User: A tyrosine, the only aromatic residue in the target, sits on a helix at the site this nanobody faces. The target is large ribosomal subunit protein uL29 from a Candidatus Saccharibacteria bacterium.

Target: MRRMAKNQPADKKPEPTVEDLQKELQTKRNDLIEARRSNASGELANPKIINSYRKEVARLLTEINARKESE

Starting nanobody: QVKLEESGGGLVQAGGSLRLSCAASERTSRIKAMAWFRQAPGAEREFVAVIRWSDGSTYYADSVKGRFTISRDNAKVTVYLQMNNLKREDTAVYFCAVYQFPINLFDPDLADYWGQGTQVTVSS

Co-folded model of the target and the binder:
């Protein structure tokens, strides 16, 4: 293989672990809390992001639960 | 409220280059990403490029990869778009956008603030 002469991209990212998903879930929950506080004070420029965060939190919970059941 | 001002648009020959700038008129610690979108006559607004403020990571639409480069100046809350090897299909009004929450950064409906746009016209 003659690809050693260049700065190769990292290997494809491995599939996220349950711990990775839980960390991401916590980040999304914290963002959602902040968005809701900003919305309540009239300081949220785009309230549409609240529903997007709710959907992402639900998706992450579903994926985490599915992985735990297959273990 | 964040106000955005684009500049640097104009008329350029195919194969040429332009550099767009977008400056926020108010500083805010809550900017999480800035992006460029464009809208050609008779078309919907399409994503061009985004830069994440936390780590400077970038993402580009396939149609502009290798030709366009997004960059930033943290001190001025300014984003730039270097456009090289311009083609007729790059003709559009280019819009700057700010995201205060880093979710679905390719979705124009989730941007928080928009500039007025700057015209880029590429002549054959």
């Amino acid at each position: 293989m003659r690809r050693m002469a260049k700065n190769q991209p990292a290997d494809k990212k491995p599939e996220p672990t349950v711990e990775d998903l839980q960390k991401e879930l916590q980040t999304k929950r914290n963002d959602l809390i902040e968005a809701r506080r900003s919305n309540a004070s009239g300081e949220l420029a785009n309230p549409k992001i609240i529903n997007s965060y709710r959907k992402e939190v639900a998706r992450l919970l579903t994926e985490i639960n599915a992985r735990k059941e297959s273990e | 409220q964040v106000k955005l001002e684009e500049s640097g648009g104009g008329l350029v020959q195919a194969g040429g280059s332009l550099r767009l700038s977008c400056a926020a008129s108010e500083r805010t610690s809550r900017i999480k990403a800035m992006a460029w979108f464009r809208q050609a006559p008779g078309a919907e607004r399409e994503f061009v490029a985004v830069i994440r403020w936390s780590d400077g990571s970038t993402y580009y639409a396939d149609s502009v990869k290798g030709r366009f480069t997004i960059s930033r100046d943290n001190a001025k809350v300014t984003v730039y778009l270097q456009m090289n090897n311009l083609k007729r299909e790059d003709t559009a009004v280019y819009f700057c956008a700010v995201y205060q929450f880093p979710i679905n950064l390719f979705d124009p409906d989730l941007a928080d603030y928009w500039g007025q746009g700057t015209q880029v016209t590429v002549s054959s």

How do they meet?

Advisor: Mainly through CDR3, numbering sequentially along each chain. Binder Phe101 lies against target Glu34, Ala35, Leu44, Ile49 and Tyr53, with Ile103 and Leu110 also covering Ile49. Binder Asp109, Ala111 and Asp112 hydrogen-bond to Asn46 in a target loop, while Asp112 and Tyr113 rest against target Ala45.

The structures are predictions, and every verdict on binding is computed from their interfaces rather than measured. Each design is built on, and compared with, the incumbent, the best so far.

User: What does Q100N do?

Advisor: Predicted binding is sharply reduced. Binder Gln100 in CDR3 only grazes target Ala45, yet shortening it by one carbon leaves no reliable pose. So slight a contact doesn't explain the loss.

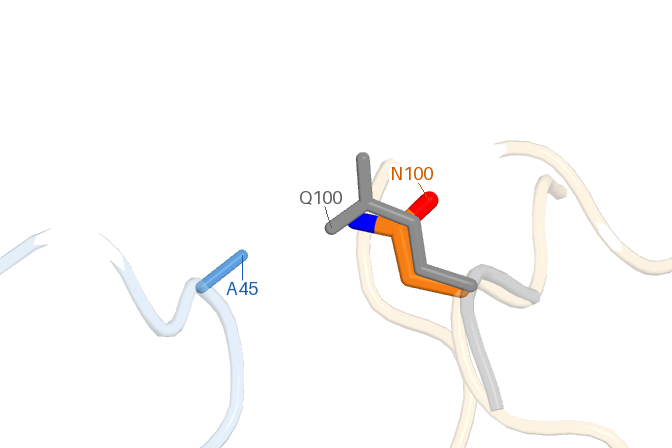
Q100N laid onto the incumbent's pose near target Ala45, with the old side chain gray, the new one orange and target residues blue. Only one of the repeated predictions is pictured each time, with dashes for its possible hydrogen bonds; the discussion ignores those that don't recur across predictions.

User: And L110Y?

Advisor: It scores far below the incumbent. Binder Leu110 in CDR3 lies against target Lys48 and Ile49, and with tyrosine the complex cannot be placed with confidence. A long, polar-tipped ring may not fit where leucine does.

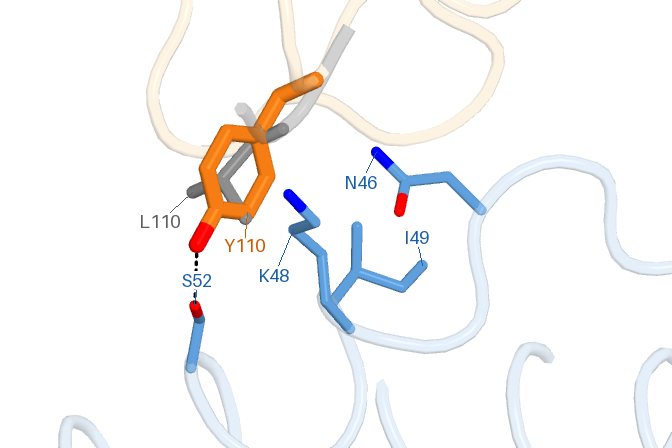
L110Y with target Asn46, Lys48, Ile49 and Ser52.

User: What about I103L?

Advisor: Predicted binding is improved, and this design becomes the incumbent. Leucine keeps this CDR3 position's contacts with target Ile49, Ser52 and Tyr53 and adds Lys28 and Glu56. It is as hydrophobic as isoleucine but branches farther from the backbone, which probably lets it cover more of the helical surface.

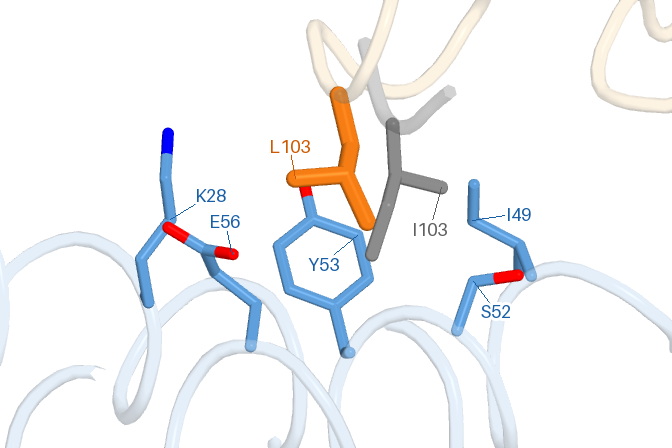
I103L with target Lys28, Ile49, Ser52, Tyr53 and Glu56.

User: How does Q100W fare?

Advisor: Predicted binding is greatly reduced. The glutamine's faint touch on target Ala45 gives way to an uncertain pose. Since both a smaller and a larger residue do this, binder Gln100 may help shape CDR3, though the contacts cannot show that.

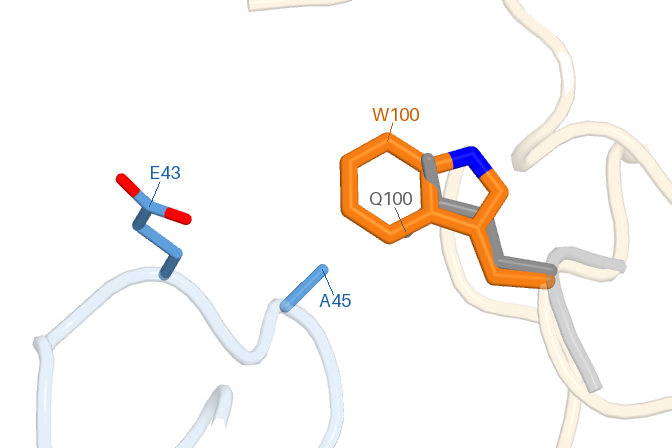
Q100W laid onto the incumbent's pose near target Glu43 and Ala45.

User: What happens with P102L?

Advisor: The design scores far below the incumbent. Binder Pro102 in CDR3 only brushes target Lys28, Asp31 and Tyr53, but leucine yields no dependable pose. Proline restricts the backbone, so it may hold its neighbours Phe101 and Leu103 in position.

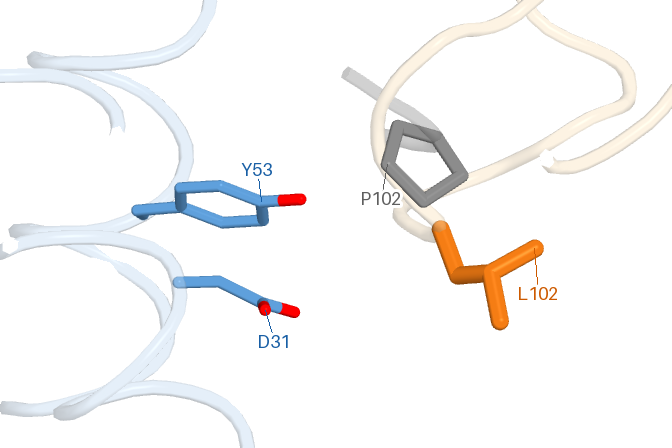
P102L with target Asp31 and Tyr53.

User: And R30T, in CDR1?

Advisor: Predicted binding is essentially unchanged, so the incumbent stays. Binder Arg30 just reaches target Ser38, and threonine makes no lasting contact. In this pose there seems to be little to lose.

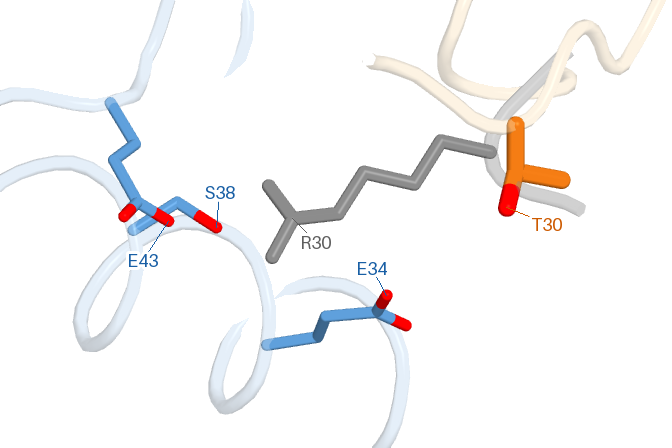
R30T with target Glu34, Ser38 and Glu43.

User: What does P102D give?

Advisor: Reduced predicted binding. Aspartate keeps the proline's light contacts with target Lys28 and Tyr53 but loses Asp31. Like leucine, it gives up the rigid ring, and its negative charge may also be unwelcome near the target's aspartate.

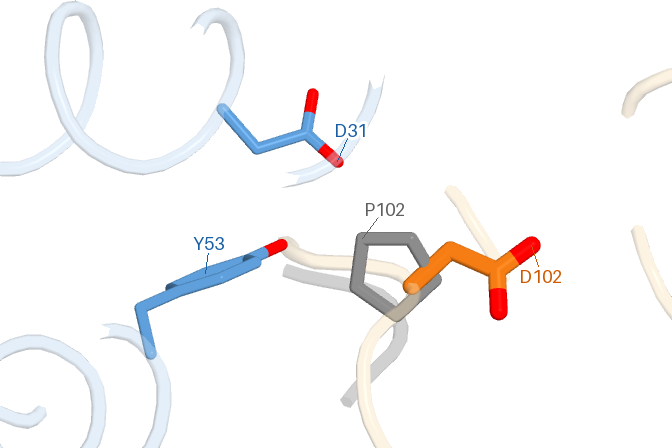
P102D with target Asp31 and Tyr53.

User: How about R30H?

Advisor: It scores about level with the incumbent and is not carried forward. Histidine loses the arginine's marginal contact with target Ser38 and forms nothing steady in its place, much as threonine does.

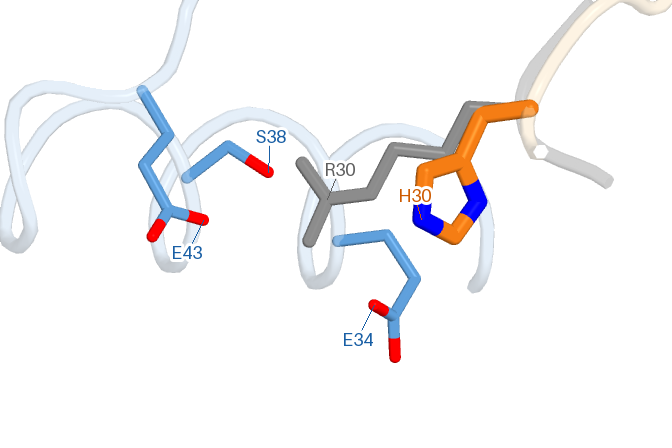
R30H with target Glu34, Ser38 and Glu43.

User: What comes of N104S?

Advisor: This design scores above the incumbent and replaces it, carrying I103L along. Binder Asn104 in CDR3 skims target Arg3, while serine has no persistent contact, but the pose shifts. Binder Pro102 now rests against target Asp31 and hydrogen-bonds through its backbone to Tyr53. Binder Leu103 lets go of target Lys28, Ser52 and Tyr53, keeping Ile49. In the new pose, binder Arg30 also forms a salt bridge with target Glu43.

The gain therefore seems indirect, perhaps because a smaller side chain lets the loop settle differently.

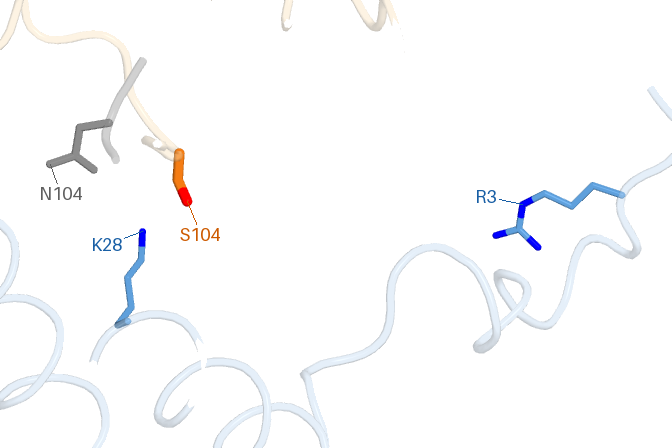
N104S with target Arg3 and Lys28.

User: And F101Y?

Advisor: Predicted binding is reduced. Tyrosine keeps the phenylalanine's contacts with target Ala35, Leu44, Ile49 and Tyr53, and gains a hydrogen bond to Ser38, but loses Glu34. The new bond apparently does not repay the cost of fitting a hydroxyl into this largely hydrophobic patch.

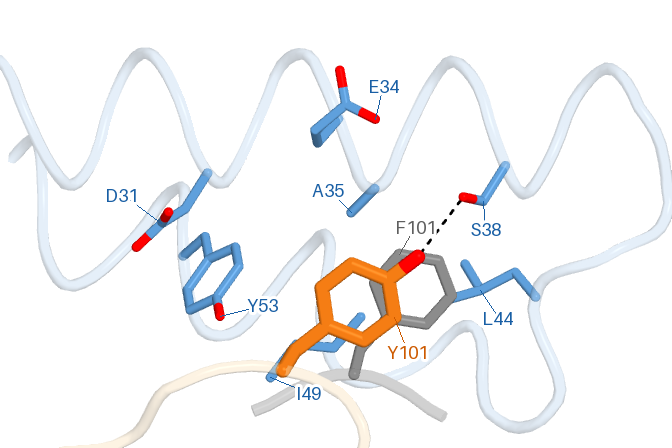
F101Y with target Glu34, Ala35, Ser38, Leu44, Ile49 and Tyr53.

User: What about F101I?

Advisor: It falls far below the incumbent. Where binder Phe101 spans the target from Glu34 and Ala35 across to Tyr53, isoleucine gives no trustworthy pose. Being hydrophobic is evidently not enough, and the ring's reach and flat face probably matter.

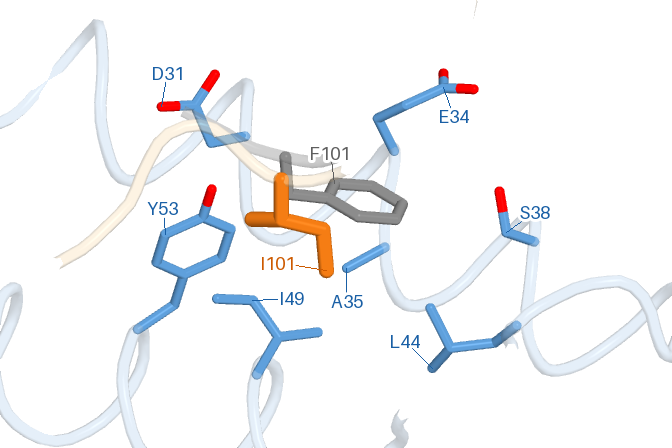
F101I laid onto the incumbent's pose near target Glu34, Ala35, Leu44, Ile49 and Tyr53.

User: How does P102L do now that Ser104 is present?

Advisor: Predicted binding is again sharply reduced. Binder Pro102 now has its contact with target Asp31 and its backbone bond to Tyr53, and with leucine the pose becomes unreliable. Leucine has the same backbone carbonyl to offer, which suggests that proline's contribution is the loop's shape.

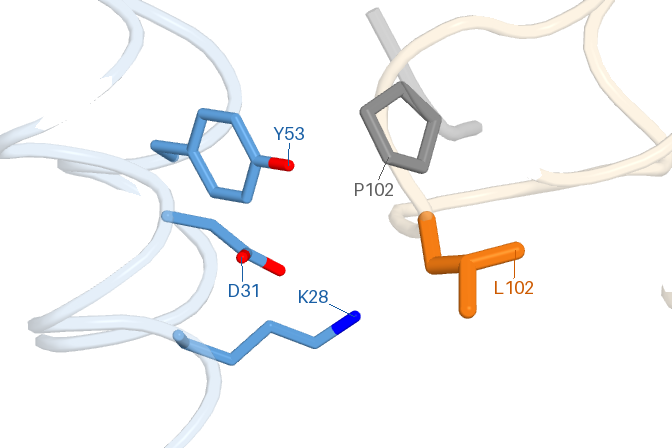
P102L in the Ser104 design, with target Lys28, Asp31 and Tyr53.

User: What does R30Y do?

Advisor: The design scores far below the incumbent. Binder Arg30 now pairs with target Glu43. Uncharged tyrosine cannot make that salt bridge, and no clear pose emerges.

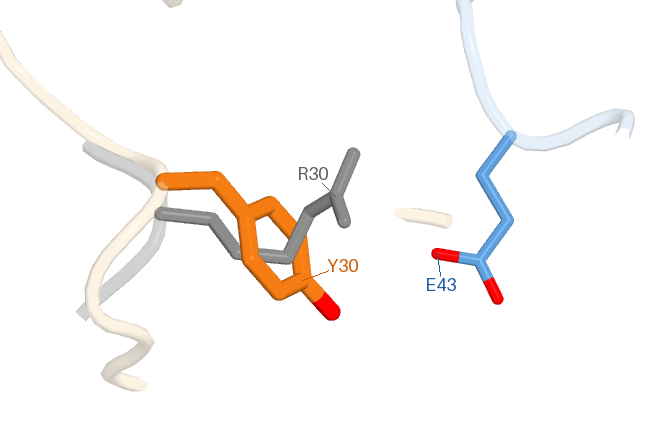
R30Y laid onto the incumbent's pose near target Glu43.

User: And R30L?

Advisor: Predicted binding is heavily reduced. Leucine has no charge to offer target Glu43, and the pose is uncertain. The arginine seems dispensable before the shift and important after it. However, threonine and histidine are tested only before, and tyrosine and leucine only after, so the choice of replacement could also matter.

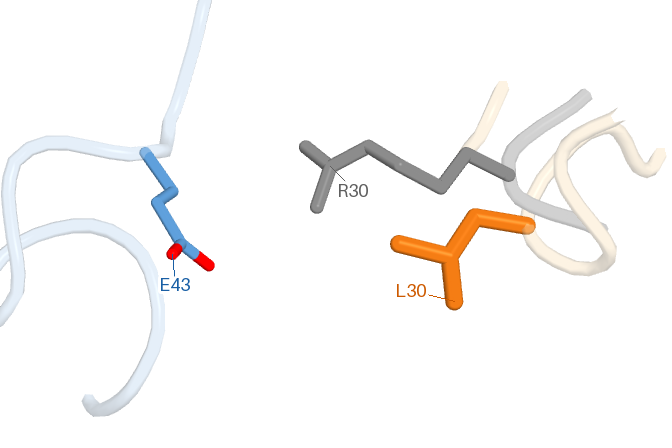
R30L with target Glu43.

User: How does F101H compare?

Advisor: It scores far below the incumbent. Histidine keeps a flat ring, but the phenylalanine's contacts around target Leu44, Ile49 and Tyr53 give way to a doubtful pose. The smaller, more polar ring likely suits these hydrophobic neighbours poorly.

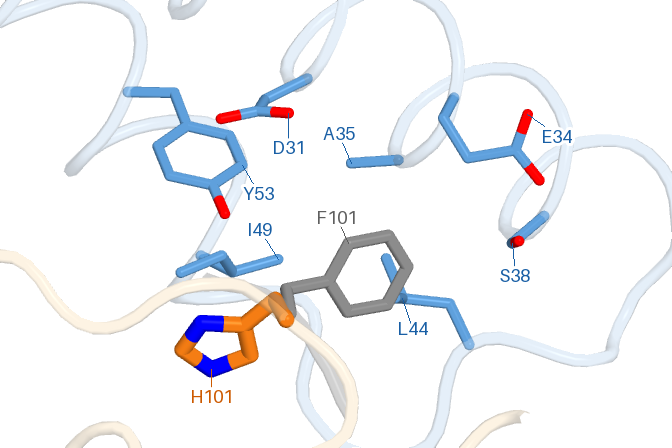
F101H laid onto the incumbent's pose near target Glu34, Ala35, Leu44, Ile49 and Tyr53.

User: And F101Q?

Advisor: Predicted binding is greatly reduced, with no convincing placement on the target. A flexible, polar amide is probably a poor substitute for a ring lying against target Ala35, Leu44, Ile49 and Tyr53. Of the replacements here, only tyrosine, which keeps the six-carbon ring, holds a pose.

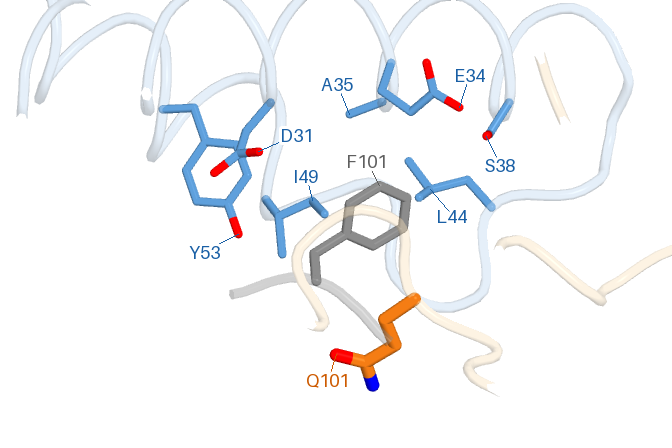
F101Q with target Glu34, Ala35, Leu44, Ile49 and Tyr53.

User: Which design is best overall?

Advisor: I103L/N104S. It scores far above the starting nanobody, although confidence in its predicted interface is only moderate.

Final nanobody: QVKLEESGGGLVQAGGSLRLSCAASERTSRIKAMAWFRQAPGAEREFVAVIRWSDGSTYYADSVKGRFTISRDNAKVTVYLQMNNLKREDTAVYFCAVYQFPLSLFDPDLADYWGQGTQVTVSS

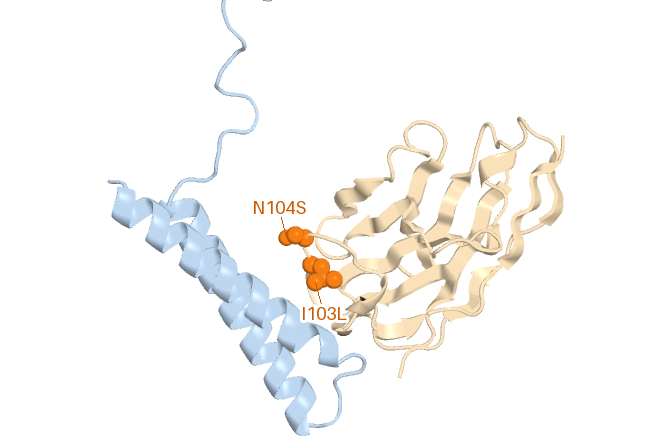
The final complex, with the target pale blue, the binder pale orange and the I103L/N104S side chains as orange spheres.

User: So what does this target want from a binder?

Advisor: The predictions favor a CDR3 that covers the hydrophobic surface around target Ile49 and Tyr53. That means phenylalanine at binder position 101, proline at 102, and leucines at 103 and 110, both meeting target Ile49. Serine is preferred to asparagine at binder 104, apparently for the pose it allows, and in that pose binder Arg30 supplies a positive charge for target Glu43. Glutamine is favored at binder 100, for reasons the contacts leave open.

Binder Asp109, Ala111 and Asp112 hydrogen-bond to target Asn46, and binder Asp112 and Tyr113 cover target Ala45. These contacts persist, but no substitution tests which side chains they need.

The predictions argue against polar or non-aromatic replacements for binder Phe101, giving up Pro102, a bulky ring at 110, resizing Gln100, and removing the charge of Arg30 once it pairs with target Glu43.